Mutating a minibinder against a haloacid dehalogenase

The target is a haloacid dehalogenase from Cuniculiplasma.

Target sequence: MSNKSAKVIIWDFDGTIYHSEESYREYAKCIGSLMKDNESFADKSMQVINDKKNEIGDDGWAIIANLASGYVTKEEMDMCFARTREKMNDGKIPVNLQSTAVRILNIRDVKHILLTNTPEKYAIPLLENFGIKNLFYRIVCSAKKPDSFKNIVNDLLRDEDTLPEDVLSIGDNYRNDILPSMEMGFKTVFIQNYQRSSIADLTVRKLDEAIPYIENFVKG

Starting binder sequence: MSKLEELRALLAELREQMERMKQGDPTEEDVEAIVATYSRALKALLALLKEVRQNGSDPASAAALEEGKAVLKEADAFVIKVRVELFRQ

Co-folded model of the target and the binder:
């Protein structure tokens, strides 16, 4: 009998392993300063982010970018993104590691893979500061989800004896994390921060709510 | 109606809704209608995907799945754009 578990959990990073409402506010403040509309843009953006009824974006970064579209350039948005991520890495704005994510990552019967669109220079320092980098079997940054999702995951699992039902994808971005996972036949846990309705195997508002489902996935 | 036929009908409806909304000033009611159609189309796409995984693919199903992913992506972006425009009013 082989070790039964070729089970894999694929993790999104931003908004899944950690939360930082302050990062969204800082990003929106930077953009607002470029719009001559002052701090009003940041306050309005945070109201949209905190109104769970909106369908303007798949995550807080996307919501702010969509609200800013047409008022600032892509280059200006990219600059504000970089400045915000640097402040997160430097400890200048709070980044709140979810204790539930750490609990699940310490389940050693499965292989944990981090798959994030966040560049390595921003993601790796946060993982090191959290003390969780070594809990991941593989870390892929700048993944370019959703387009590259299938190719990357197929490459990562090429030599594994893993069936699609032995893969669980956890994320807060429906288009980047959940939809491509369902297309590949993976089990899905969607953390629904910003949309009112969606289709996944399990949809939750907080990762804590998914613990029984995840523990059952590990055992089965 | 087959899963393939259901998906294609819903995709055609999404396209017609987008075309109509581009020609006028879309309302919150228009957005609610296209979001409902989007949800039904997504369910139909996932049902066809499941059928293909269980029974194997054919060229018509493969084409419908690729078209469906493209149309749903387009509709998603369109709805976001319209919602931002309505929010700004």
């Amino acid at each position: 009998m082989s070790n039964k578990s070729a089970k894999v959990i694929i993790w999104d990073f931003d908004g899944t392993i950690y939360h930082s409402e302050e990062s969204y506010r800082e990003y929106a403040k930077c953009i607002g300063s470029l719009m001559k509309d002052n701090e009003s843009f940041a306050d309005k953006s945070m109201q949209v982010i905190n109104d769970k009824k909106n369908e303007i974006g798949d995550d807080g970064w996307a919501i702010i970018a969509n609200l800013a579209s047409g008022y600032v350039t892509k280059e200006e948005m990219d600059m504000c993104f970089a400045r915000t991520r640097e402040k997160m890495n430097d400890g200048k704005i709070p980044v709140n590691l979810q204790s539930t994510a750490v609990r699940i990552l310490n389940i050693r019967d499965v292989k944990h893979i981090l798959l994030t669109n966040t560049p390595e220079k921003y993601a790796i320092p946060l993982l090191e500061n959290f003390g969780i980098k070594n809990l991941f079997y593989r870390i892929v940054c700048s993944a370019k989800k959703p387009d590259s999702f299938k190719n990357i995951v197929n490459d990562l699992l090429r030599d594994e004896d893993t069936l699609p039902e032995d893969v669980l994808s956890i994320g807060d971005n429906y288009r980047n994390d959940i939809l491509p996972s369902m297309e590949m036949g993976f089990k899905t846990v969607f953390i629904q921060n910003y949309q009112r309705s969606s289709i996944a195997d399990l949809t939750v508002r907080k990762l804590d709510e998914a613990i029984p489902y995840i523990e059952n996935f590990v055992k089965g | 109606m087959s899963k393939l036929e259901e998906l294609r009908a819903l995709l055609a409806e999404l396209r017609e809704q987008m075309e109509r909304m581009k020609q006028g000033d879309p309302t919150e009611e228009d957005v609610e209608a296209i979001v409902a159609t989007y949800s039904r189309a997504l369910k139909a796409l996932l049902a066809l995907l499941k059928e293909v995984r269980q029974n194997g693919s054919d060229p018509a199903s493969a084409a419908a799945l690729e078209e469906g992913k493209a149309v749903l992506k387009e509709a998603d972006a369109f709805v976001i754009k319209v919602r931002v425009e309505l929010f700004r009013q």

Every structure and change in binding described here is computed, and none has been measured.

What does I80T do in the binder's third helix? Computed binding goes down. Threonine still rests against the target's Ile56 and Asn66, as isoleucine does, but being smaller and more polar it probably covers them less well.

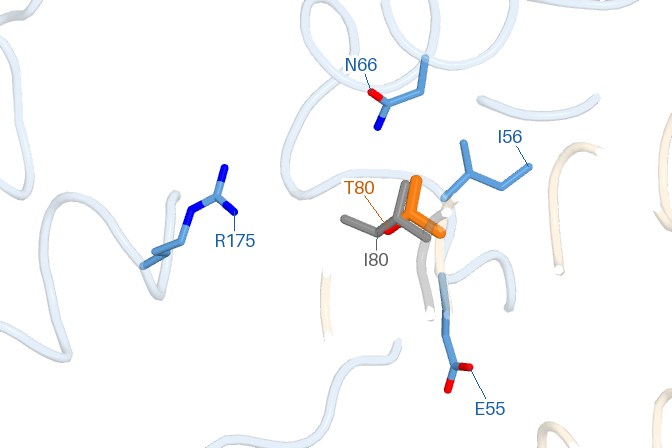
I80T beside target Ile56 and Asn66, with the old side chain gray, the new one orange and target residues blue. Here and below, any dashes link polar atoms that lie close in one sampled model; only those that persist from model to model count as bonds in the text.

How does R53D fare in the second helix? It scores below the parent, still the starting design. Arginine hydrogen-bonds to the target backbone at Met182 and Glu183, whereas aspartate finds no lasting contact, presumably because it is short and cannot donate to a carbonyl oxygen.

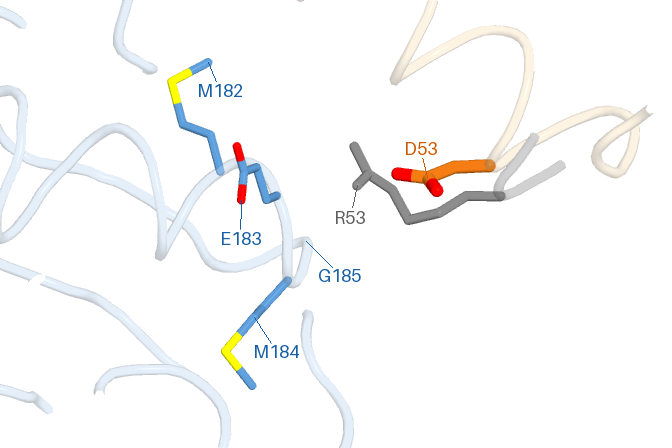
R53D beside target Met182 and Glu183.

What about L42S, on the same helix? This design comes out behind in the prediction. Leucine lies against the target's Tyr174 and Ile199, and serine keeps only Ile199. A new salt bridge from binder Lys69 to target Glu183 apparently cannot repay the lost hydrophobic contact.

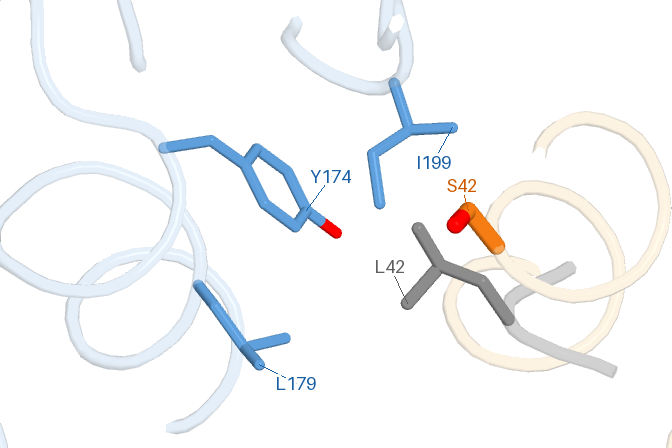
L42S near target Tyr174 and Ile199.

What happens with R83V in the third helix? The design is far less likely to bind, by the model. Arginine leans on the target's Glu55 and forms a salt bridge with it. Valine offers that residue no polar partner, which may matter, but the mutant cannot be placed reliably enough to read its contacts.

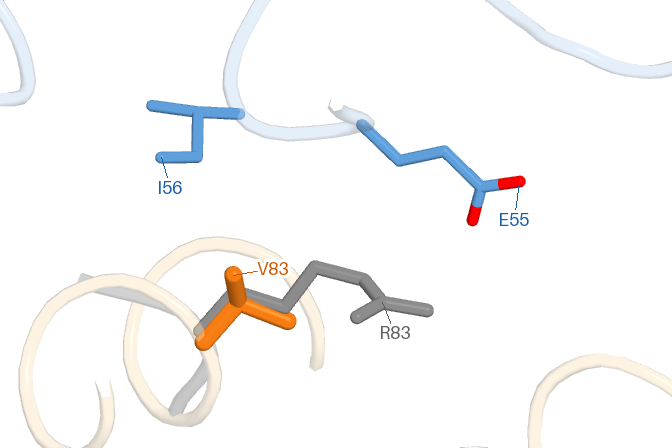
R83V, overlaid on the parent's pose, near target Glu55 and Ile56.

Where does R53E leave the design? It scores below the parent. Glutamate only grazes the target's Glu183, and arginine's hydrogen bonds to the backbone there and at Met182 are gone. Although longer than aspartate, it is no donor either, which probably explains both results.

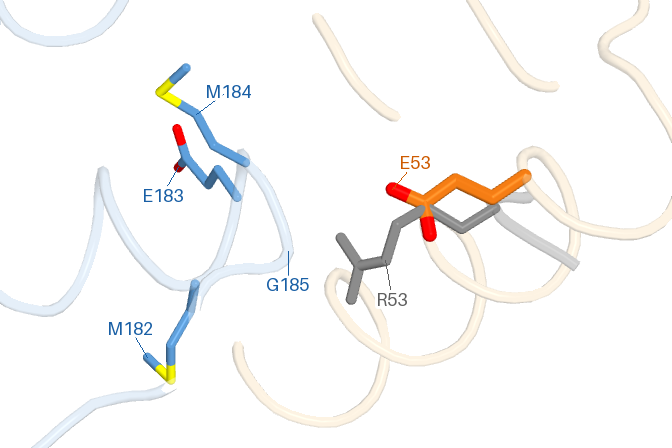
R53E beside target Met182 and Glu183.

What does D76H do in the third helix? Computed binding goes up, and this design becomes the parent. Aspartate forms a salt bridge with the target's Arg175. Histidine gives that up but stays against Arg175, while also touching and hydrogen-bonding to target Asp58, so its ring may suit a spot between opposite charges. Elsewhere, target Arg196 gains a salt bridge with binder Glu32, though it also sits near the like charge of binder Arg83.

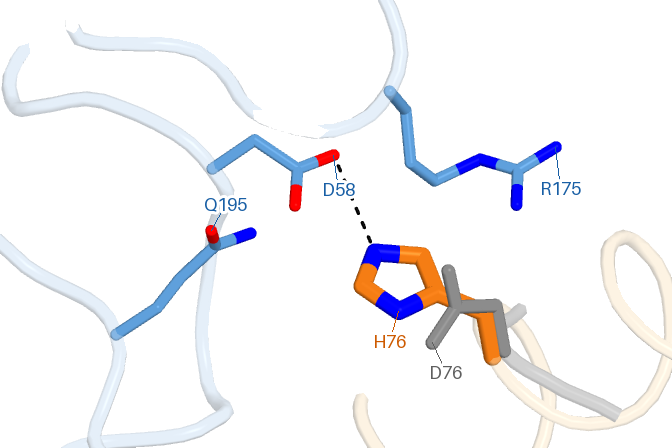
D76H with target Asp58 and Arg175.

How does R83E compare with this new parent? It falls far behind in the prediction. Glutamate trades the salt bridge with target Glu55 for one with target Arg196, which loses its pairing with binder Glu32. Binder Val35 and His76 gain contacts, but an acid pressed against Glu55 plausibly costs more than they return.

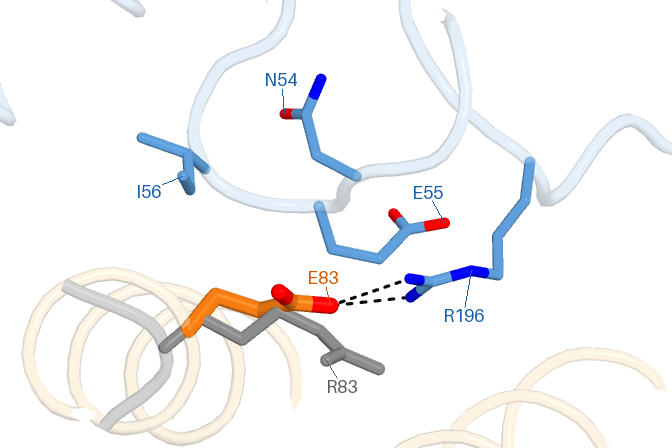
R83E among target Glu55, Ile56 and Arg196.

What is the effect of L42F? Computed binding drops sharply. Phenylalanine keeps leucine's contacts with the target's Tyr174 and Ile199 and adds Leu179, yet binder Arg83 loses its salt bridge to target Glu55. The bulky ring may shift how the binder sits, spoiling the fit elsewhere.

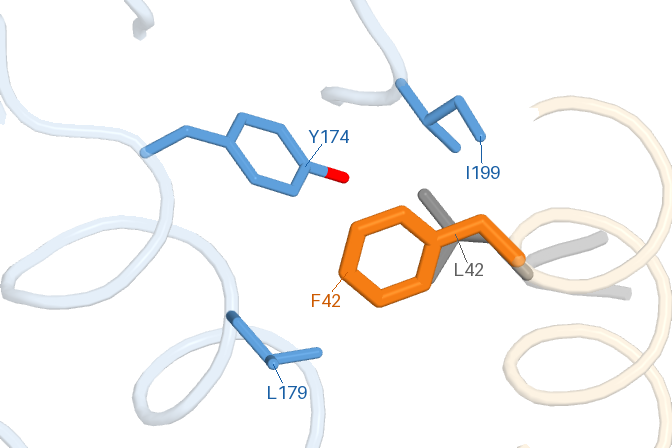
L42F with target Tyr174, Leu179 and Ile199.

How does K73L fare in the third helix? It scores below the parent. Lysine only brushes the target's Asp147 and Arg175, and leucine is just as loosely placed by Pro146, Arg175 and Leu179. The cost may be indirect: binder Leu46 loses target Ile199, and binder Arg53 loses its hydrogen bond to the backbone of target Met182.

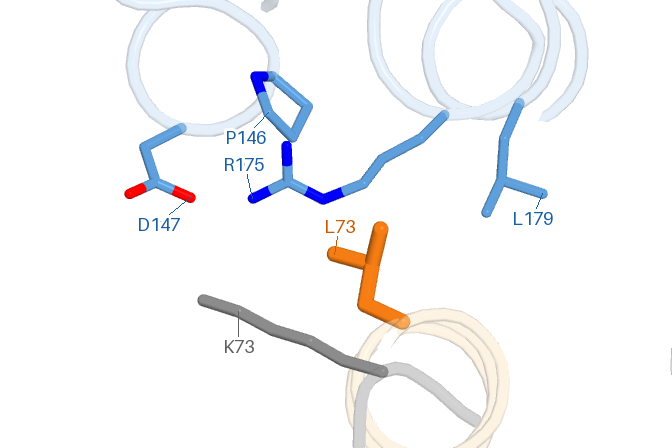
K73L near target Pro146, Asp147, Arg175 and Leu179.

What comes of R83N? Computed binding is about unchanged, and the parent keeps arginine. Asparagine replaces the salt bridge to target Glu55 with a hydrogen bond to that residue's backbone, and removes the positive charge near target Arg196. A neutral donor seems able to stand in for the charge pair.

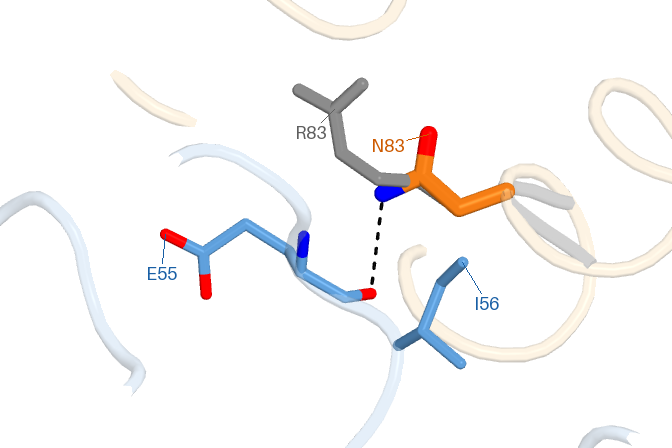
R83N beside target Glu55 and Ile56.

What does R88L do, near the binder's C-terminus? It makes the design less likely to bind, by the model. Arginine hydrogen-bonds to the target backbone at Leu67 and Ser69 and lies against Tyr71. Leucine merely skims Leu67 and Tyr71, probably lacking both the reach and the donor this site favors. The salt bridge from binder Glu32 to target Arg196 also disappears.

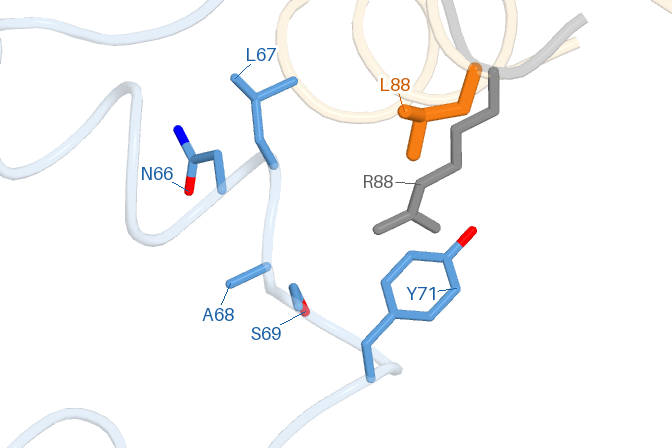
R88L near target Leu67, Ser69 and Tyr71.

And I80R? The design scores far below the parent. Isoleucine fits against the target's Ile56 and Asn66, while the arginine mutant has no dependable predicted placement. Taken with the threonine result, this suggests a preference for a compact hydrophobic side chain.

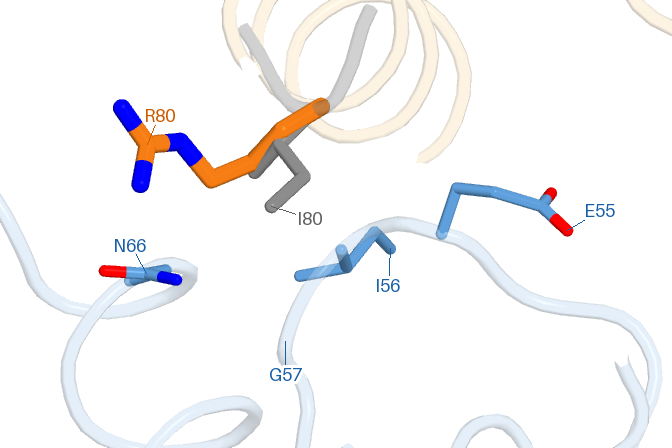
I80R near target Ile56 and Asn66.

How does K43L do in the second helix? Computed binding goes down steeply. Lysine and leucine both contact the target's Ile199, so the local contacts do not explain the drop. Binder Glu32 loses its salt bridge with target Arg196, but how much that contributes is unclear.

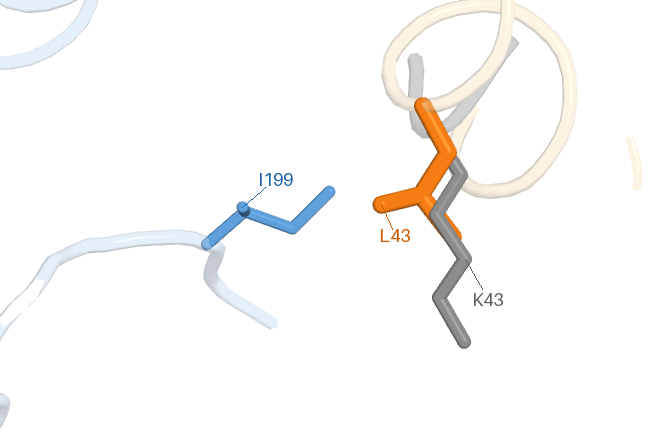
K43L beside target Ile199.

What happens with R88W? It comes out ahead in the prediction and joins D76H in the parent. Tryptophan loses arginine's hydrogen bond to the backbone of target Ser69 but keeps the one to Leu67, and it nestles against Met35 and Phe41 as well as Tyr71. The likely advantage is a broad hydrophobic ring that still carries a donor. Binder Val84 and Phe87 also pick up target Leu67 and Lys44, respectively, while binder Leu42 loses target Ile199.

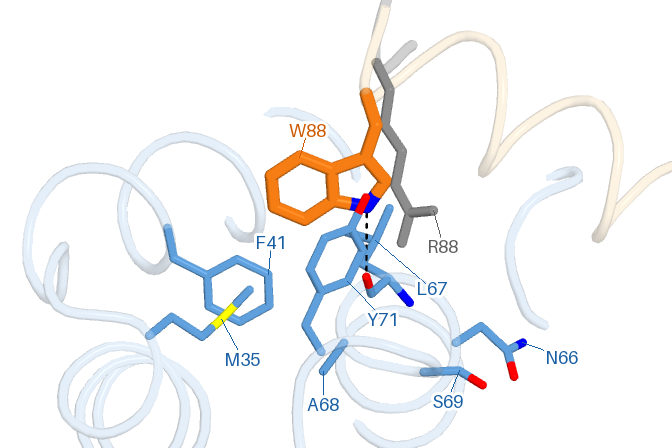
R88W among target Met35, Phe41, Leu67 and Tyr71.

What does L46I do in the second helix? It scores about level with the parent and is not kept. Both isomers sit against the target's Met182 and Ile199, which seem to accept either shape. An added contact between binder Arg53 and target Gly185 brings no evident benefit.

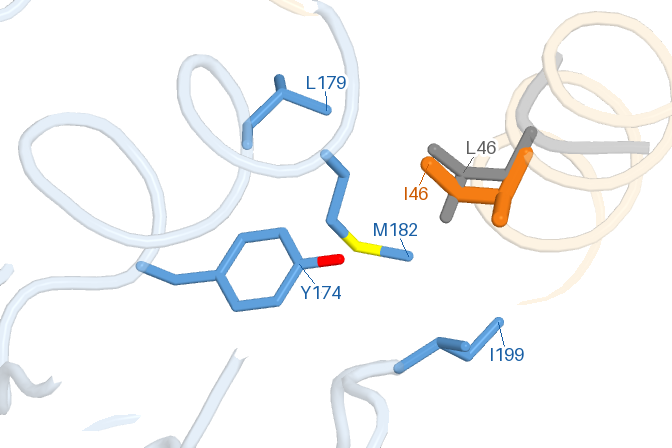
L46I beside target Met182 and Ile199.

How does R83Q fare? It is about as likely to bind as the parent, by the model, so arginine stays. Glutamine keeps the contacts with target Glu55 and Ile56 and exchanges the salt bridge for a hydrogen bond to the Glu55 backbone. As with asparagine, relief from repulsion by target Arg196 may help balance the trade.

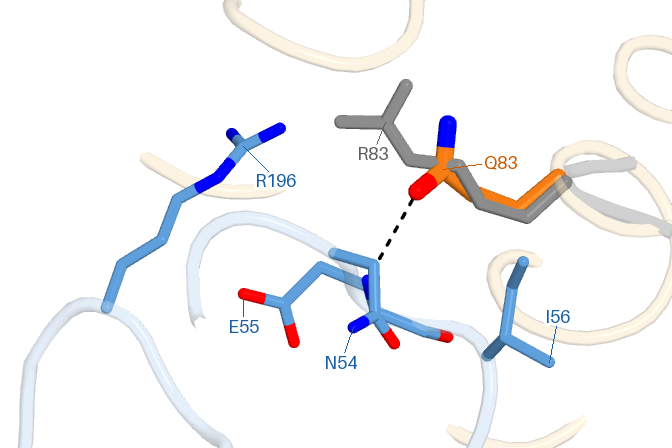
R83Q among target Glu55, Ile56 and Arg196.

Which design is best overall? D76H+R88W, which scores far above the start and has a confidently predicted interface.

Final binder sequence: MSKLEELRALLAELREQMERMKQGDPTEEDVEAIVATYSRALKALLALLKEVRQNGSDPASAAALEEGKAVLKEAHAFVIKVRVELFWQ

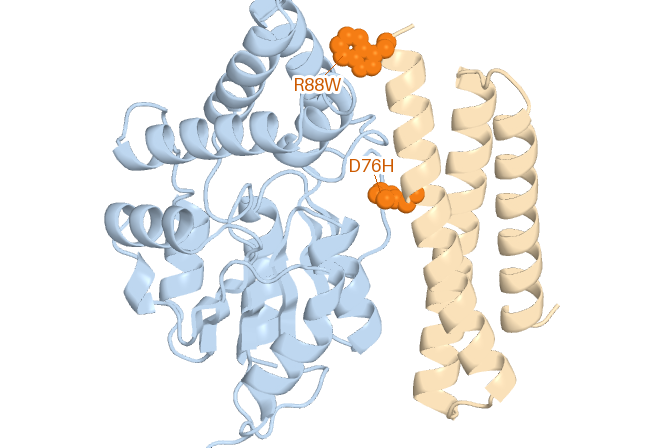
The final complex, with the target pale blue, the binder pale orange and the side chains of D76H+R88W as orange spheres.

What does this target want from a binder? On the binder's third helix, the predictions favor tryptophan at 88, against target Met35, Phe41 and Tyr71 and bonded to the Leu67 backbone, and histidine at 76, beside target Asp58 and Arg175. They favor hydrophobic Ile80 and a donor at 83 for target Glu55, whether arginine, asparagine or glutamine. Binder Val84 and Phe87 add packing and Glu32 a salt bridge, though none is tested by mutation. On the second helix, the preference is for leucine at 42, lysine at 43, leucine or isoleucine at 46, and arginine at 53 to reach the target backbone.

The predictions argue against acids at binder positions 53 and 83, valine at 83, threonine or arginine at 80, serine or phenylalanine at 42, and leucine at 43, 73 or 88.